# A nanobody against Anopheles odorant-binding protein 2

The site on Anopheles odorant-binding protein 2 posed a problem of mixed chemistry. Nonpolar side chains from its helices lay beside a histidine-bearing C-terminal loop and a charged N-terminus, so a binder had to cover greasy surface without stranding polar groups away from water.

Target sequence: MEQFRSECLRETGTTDDQIEQFNSPQSVQASHELRCYMYCMFRLHNVTRPNGELDLIDVYHAIPKQFNSIAMKVLAKCNKSTEPISDACERAYSHHRCWKETEPEHYHLF

Starting nanobody: EVQLQASGGGLVQAGGSLRLSCAASGRISYNWQIAWFRQAPGKEREFVTAILGSGVVLSYTDSVKGRFTISRDNAKNTVYLEMNSLKPEDTAVYYCATVELPLGFLGYEAKDYEYWGQGTQVTVSS

Every structure and effect described here came from a computational prediction of the interface, not from measurement. Numbering is sequential along each chain and follows no antibody scheme. Each candidate was made from and compared with the reference, the best design up to that point.

## The CDR3 tip and its flanks

Candidate 1 carried F105Y, at a CDR3 phenylalanine that lay among target I63, F67, I70, V74 and H106. The modelled interaction got weaker, and the nanobody could no longer be placed reliably. The added hydroxyl was probably a poor match for this largely nonpolar pocket.

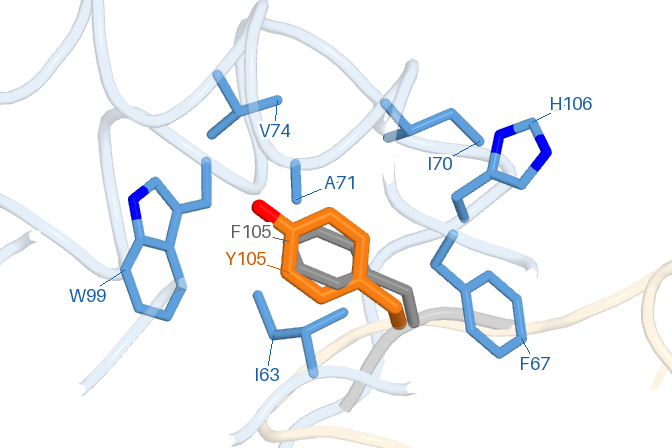
F105Y, with the old side chain gray, the new one orange, and target residues including I63, F67, I70 and V74 blue. Here and below, any dashes link polar atoms that lie close in one sampled model; some don't hold up in repeat predictions, and the text doesn't count them.

Candidate 2 introduced K111Y, where the CDR3 lysine only grazed target Q66. The change was predicted to be neutral and was not kept. Tyrosine also just brushed Q66, suggesting a peripheral position. New contacts elsewhere, including a hydrogen bond from the binder's P102 backbone to target H45, brought no net advantage.

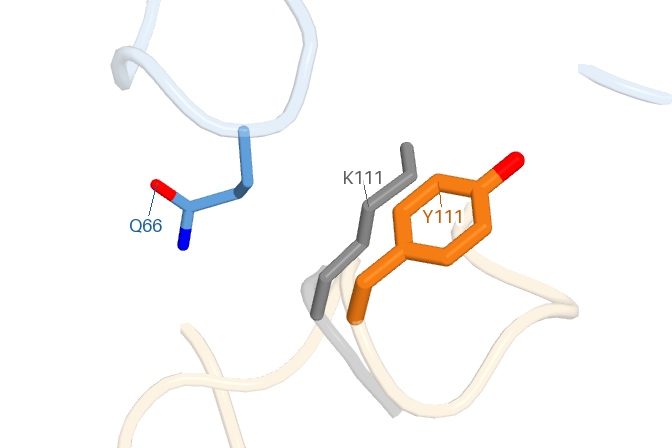
K111Y beside target Q66.

Candidate 3 combined Y30R in CDR1 with L52Y in CDR2. Y30 had hydrogen-bonded to the backbone of target M1 and rested against M1, E2, R5 and F110, while L52 touched target H108 and F110. The pair was predicted to be strongly deleterious, and no dependable pose emerged. Repulsion from target R5 or crowding by the new tyrosine were both plausible, but the changes could not be separated.

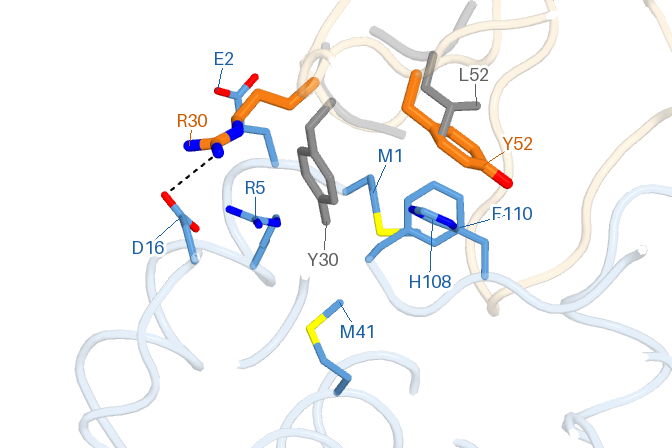
Y30R and L52Y with target M1, E2, R5, H108 and F110.

In candidate 4, G104E gave a side chain to a CDR3 glycine whose backbone hydrogen-bonded to that of target H108. The modelled interaction weakened. The bond survived, and glutamate reached target H96, W99, Y107 and H108 while neighboring contacts shifted. Burying a carboxylate among these rings may have cost more than the packing returned.

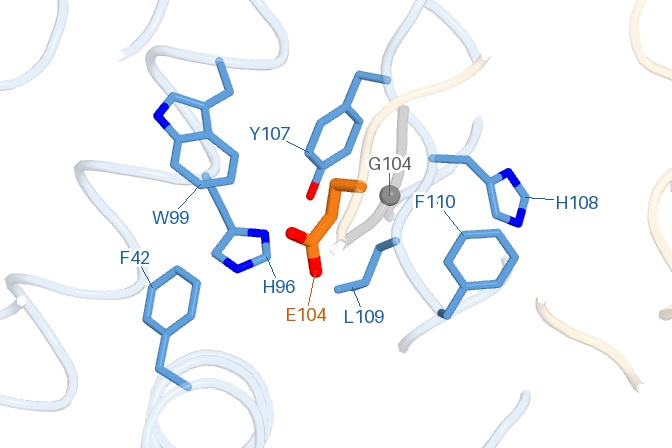
G104E among target H96, W99, Y107 and H108.

Candidate 5 carried L106S. This CDR3 leucine lay against target H106 and H108 and shared a backbone hydrogen bond with H106. A much weaker modelled interaction followed, with the binding mode left uncertain. Serine could in principle make the same backbone bond, so the loss pointed to leucine's nonpolar bulk, which may have shielded and steadied it.

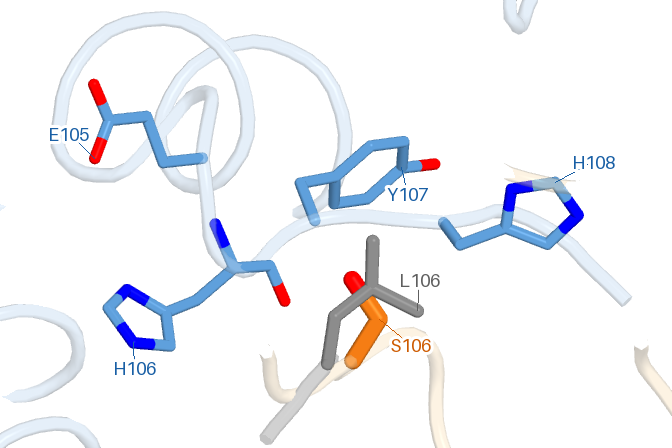
L106S beside target E105, H106, Y107 and H108.

Candidate 6, F105M, replaced the ring that sat among target I63, F67, I70, V74 and H106. The predicted effect was neutral, and phenylalanine stayed. Methionine kept the contacts with target I63, F67 and I70 and added A71, though it missed V74 and H106. A flexible hydrophobic chain apparently could stand in for the ring.

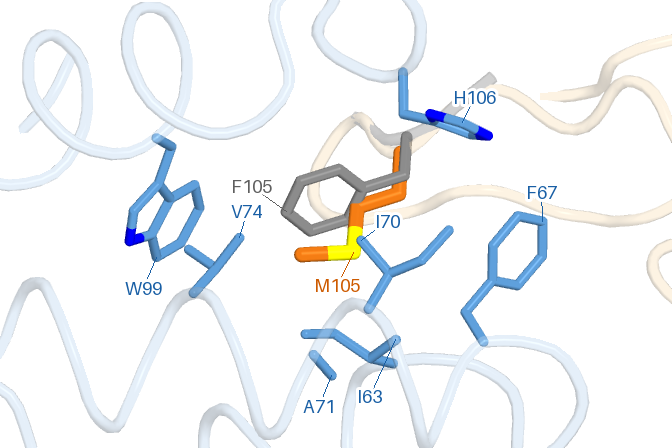
F105M among target I63, F67, I70, A71 and V74.

Candidate 7 paired L103F with F105R. L103 had touched target F42, A62 and I63, and F105 had filled the neighboring pocket. The modelled interaction became far weaker, with no trustworthy placement of the binder. A charge in that nonpolar pocket was a likely cause, although this pair could not show what L103F did alone.

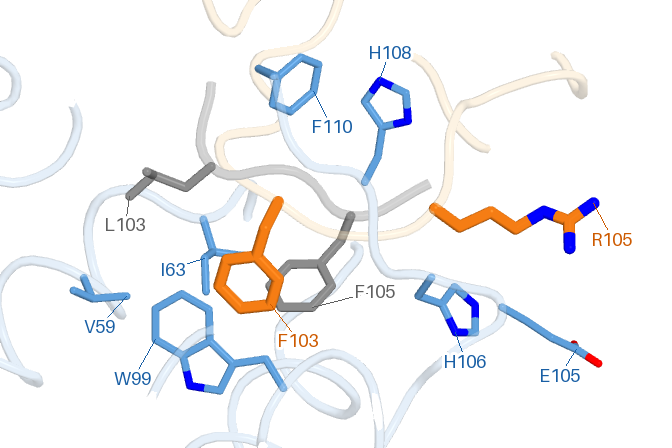
L103F and F105R with target V59, I63, W99 and H106.

Candidate 8 introduced D112E, lengthening a CDR3 acid that touched target F67. The change was predicted to be beneficial, and this design became the reference. Glutamate contacted both target Q66 and F67, while binder F105 drew away from target F67 and H106. The extra methylene may have positioned the charge more comfortably at the rim, though the contacts did not settle this.

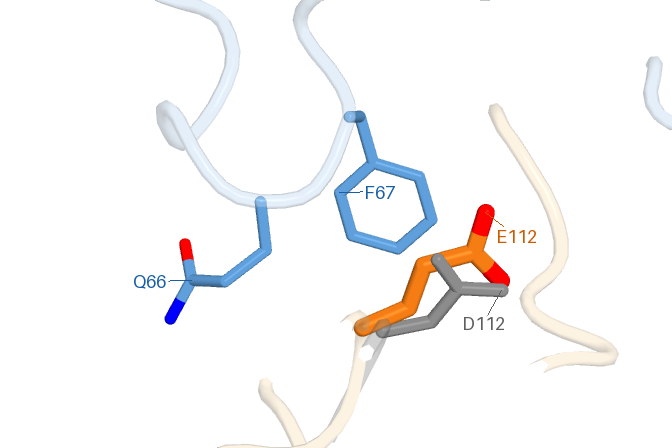
D112E beside target Q66 and F67.

In candidate 9, L106G removed the side chain that covered target H106 and H108. The modelled interaction was much weaker, and no reliable complex was predicted. As with serine, lost packing was the likely reason, and glycine may also have loosened the loop around its backbone bond.

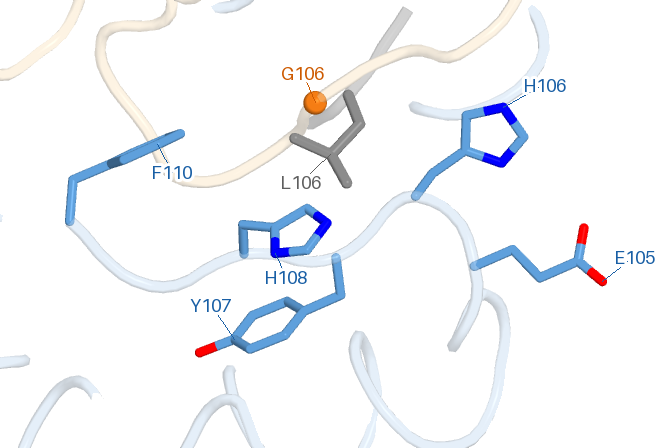
L106G with target E105, H106, Y107 and H108.

Candidate 10 joined L101V and F105N in CDR3. L101 had rested on target F67 and F110, and F105 on target I63, I70 and V74. Together they were predicted to be highly deleterious, leaving the pose unresolved. Both changes removed nonpolar surface and one added a polar amide, so either could have undermined the hydrophobic center.

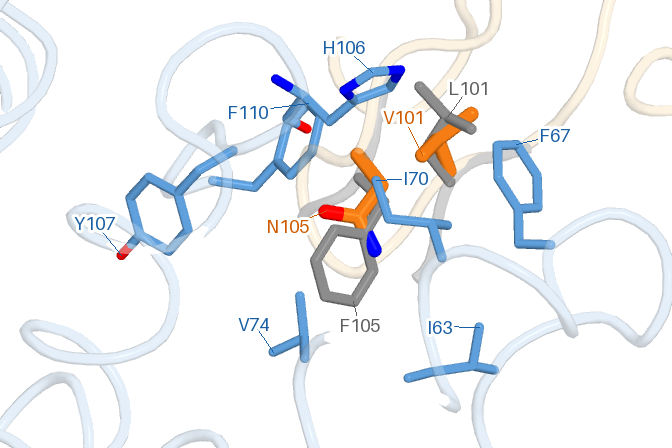
L101V and F105N laid onto the earlier design's pose, with target I63, F67, I70, V74 and F110.

## CDR1 and the target's N-terminus

Candidate 11 carried S29N, at a serine that made only glancing contact with target E2. The modelled interaction was essentially unchanged, so serine remained. Asparagine came no closer to engaging E2, as might be expected for an exchange of small polar residues at the edge.

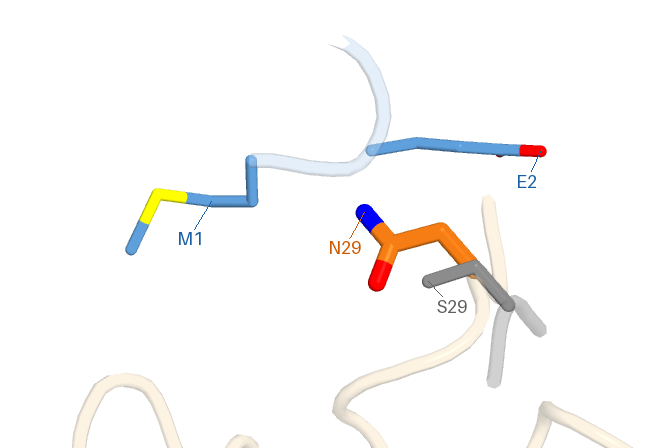
S29N near target M1 and E2.

Candidate 12 placed N31W where asparagine had touched target M1 and F110. This was predicted to be deleterious. Tryptophan kept both contacts and added target E2, R5 and M41, while binder Y30 lost its packing against E2 and gained a hydrogen bond to R5. The indole may have crowded its neighbors, but the contacts alone did not explain the loss.

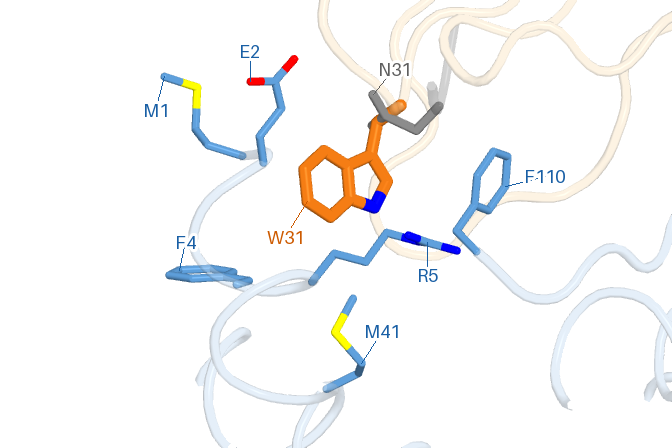
N31W among target M1, E2, R5, M41 and F110.

## The rim around the pocket

Candidate 13, L106Y, enlarged the leucine lying on target H106 and H108. The modelled interaction got weaker. Tyrosine preserved the backbone bond to H106, spread along target E105 through H108, and hydrogen-bonded to the E105 backbone. Those gains did not account for the result. Taken with serine and glycine, it suggested that a medium-sized aliphatic side chain fitted this position best.

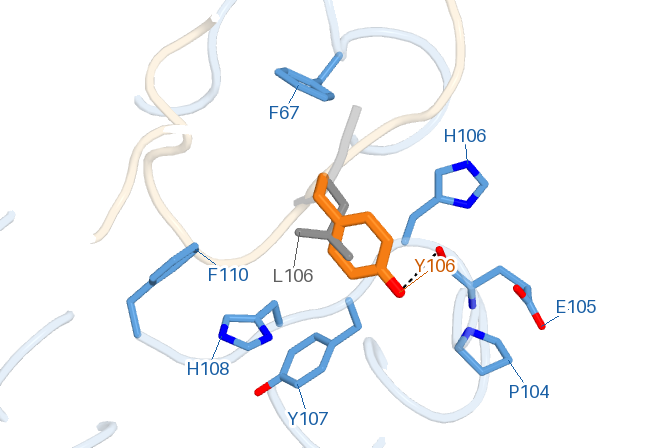
L106Y against target E105, H106, Y107 and H108.

Candidate 14 introduced G107L at a CDR3 glycine that scarcely reached target F67. The modelled interaction got stronger, and the change joined D112E in the reference. Leucine settled against F67, which lost its contacts with binder L101 and E112. Binder V56 also met target H108, L106 met target Y107, and E112 hydrogen-bonded to target N68. Better nonpolar cover for the F67 ring probably helped, perhaps along with this reseating.

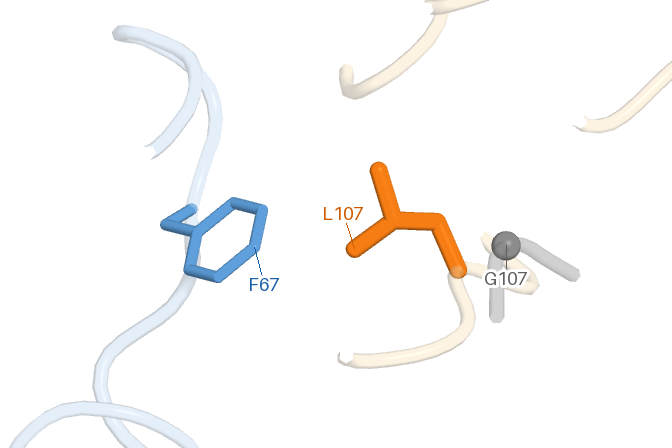
G107L beside target F67.

Candidate 15 carried Y30I, replacing the CDR1 tyrosine that bonded to the target M1 backbone and lay across M1, E2, R5 and F110. It was predicted to be neutral and was not carried forward. Isoleucine retained only the R5 contact, while binder P102 gained one with target I63. The tyrosine's broad footprint apparently contributed less than it seemed to.

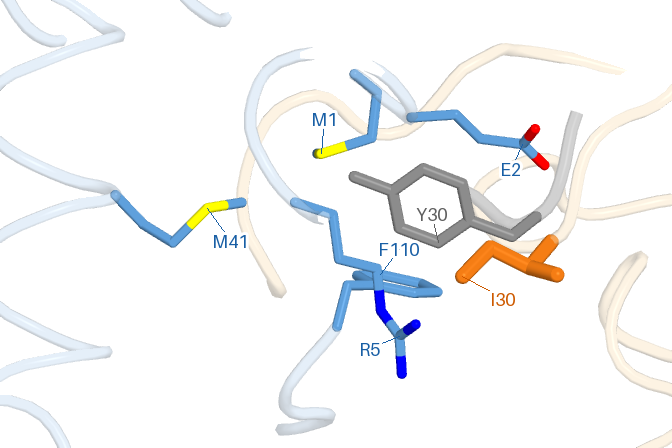
Y30I with target M1, E2, R5 and F110.

## CDR3 against the target's helices

Candidate 16 combined P102Y and L103F. In the reference, proline touched target A62 and P64, and leucine touched target V59 and I63. The pair was predicted to be beneficial, and both entered the reference. Y102 lay against target I63, P64 and F67, while F103 reached target F42, H45, V47, A62, I63 and W99. Binder L101 regained target F67, and E112 lost its bond to target N68. The two rings probably filled this hydrophobic region more completely, but neither could be credited alone.

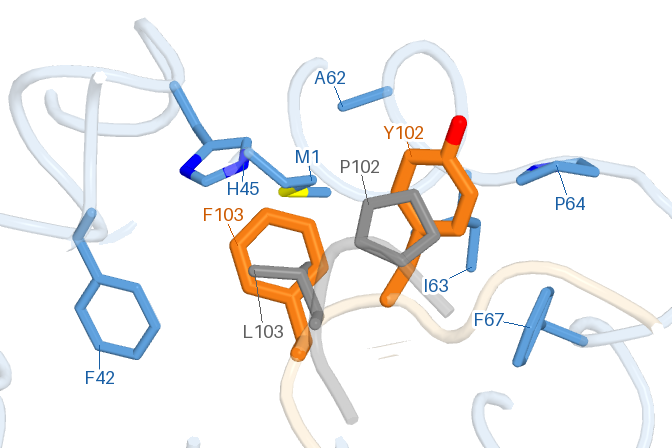
P102Y and L103F among target F42, H45, A62, I63, P64 and F67.

Candidate 17 paired G104Y with F105R. The glycine had bonded to the target H108 backbone, and F105 had touched target F67, I70, V74 and W99. The modelled interaction became far weaker. Tyrosine kept the backbone bond and contacted target H96, W99 and Y107 through L109. Arginine gave up the phenylalanine's partners for target A71, H106 and a salt bridge with E103. That ion pair probably could not repay the lost hydrophobic packing, though bulk at binder position 104 may also have hurt.

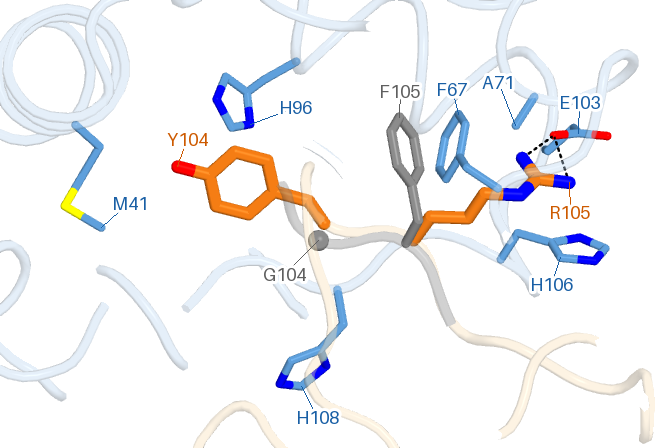
G104Y and F105R with target A71, H96, E103, H106 and H108.

Candidate 18 combined E100Q with the reversion E112D. In CDR3, E100 had only skimmed target M1 and F67, and E112 had rested on target Q66. The predicted effect was deleterious, so the reference stood. Both positions kept those contacts, although binder F103 lost target W99. The result agreed with the earlier preference for glutamate at 112, but removing the charge at 100 could also have contributed.

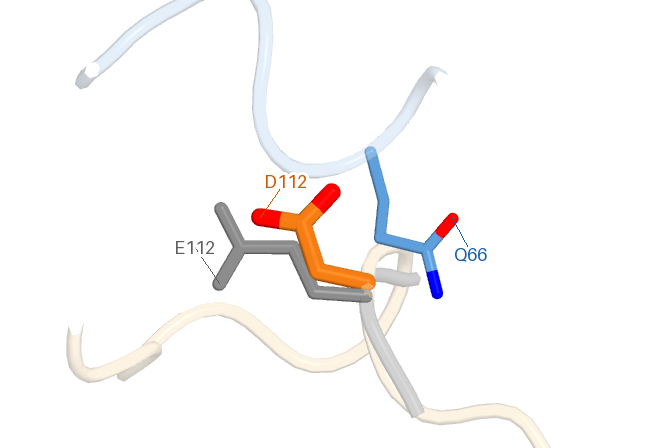
E112D beside target Q66.

## The whole interface

The best design was candidate 16, carrying P102Y, L103F, G107L and D112E. Its modelled interaction was far stronger than that of the starting nanobody, and its interface was predicted with confidence.

Final nanobody: EVQLQASGGGLVQAGGSLRLSCAASGRISYNWQIAWFRQAPGKEREFVTAILGSGVVLSYTDSVKGRFTISRDNAKNTVYLEMNSLKPEDTAVYYCATVELYFGFLLYEAKEYEYWGQGTQVTVSS

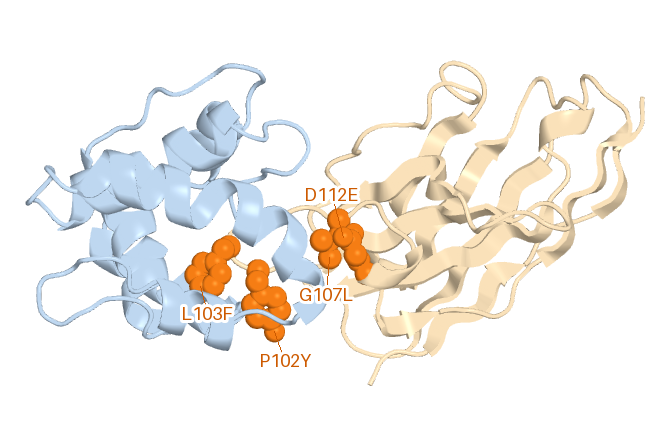
The final complex, with the target pale blue, the binder pale orange, and side chains that differ from the start as orange spheres.

The predictions favored a hydrophobic CDR3 held to the target's C-terminal loop by backbone hydrogen bonds from binder G104 and L106. On the binder, they favored tyrosine and phenylalanine together at 102 and 103, phenylalanine or methionine at 105, and leucine at 106. Leucine at 107 suited target F67, and glutamate was preferred to aspartate at 112, beside target Q66. Binder positions 29, 30 and 111 each tolerated a substitution without gain.

The predictions argued against polar or charged groups at binder position 105, the larger residues tried in place of G104, a small residue or tyrosine at 106, and tryptophan at 31. Several deleterious changes added contacts or hydrogen bonds, so the fit of a side chain's size and polarity to its surroundings was a better guide than how much of the target it touched.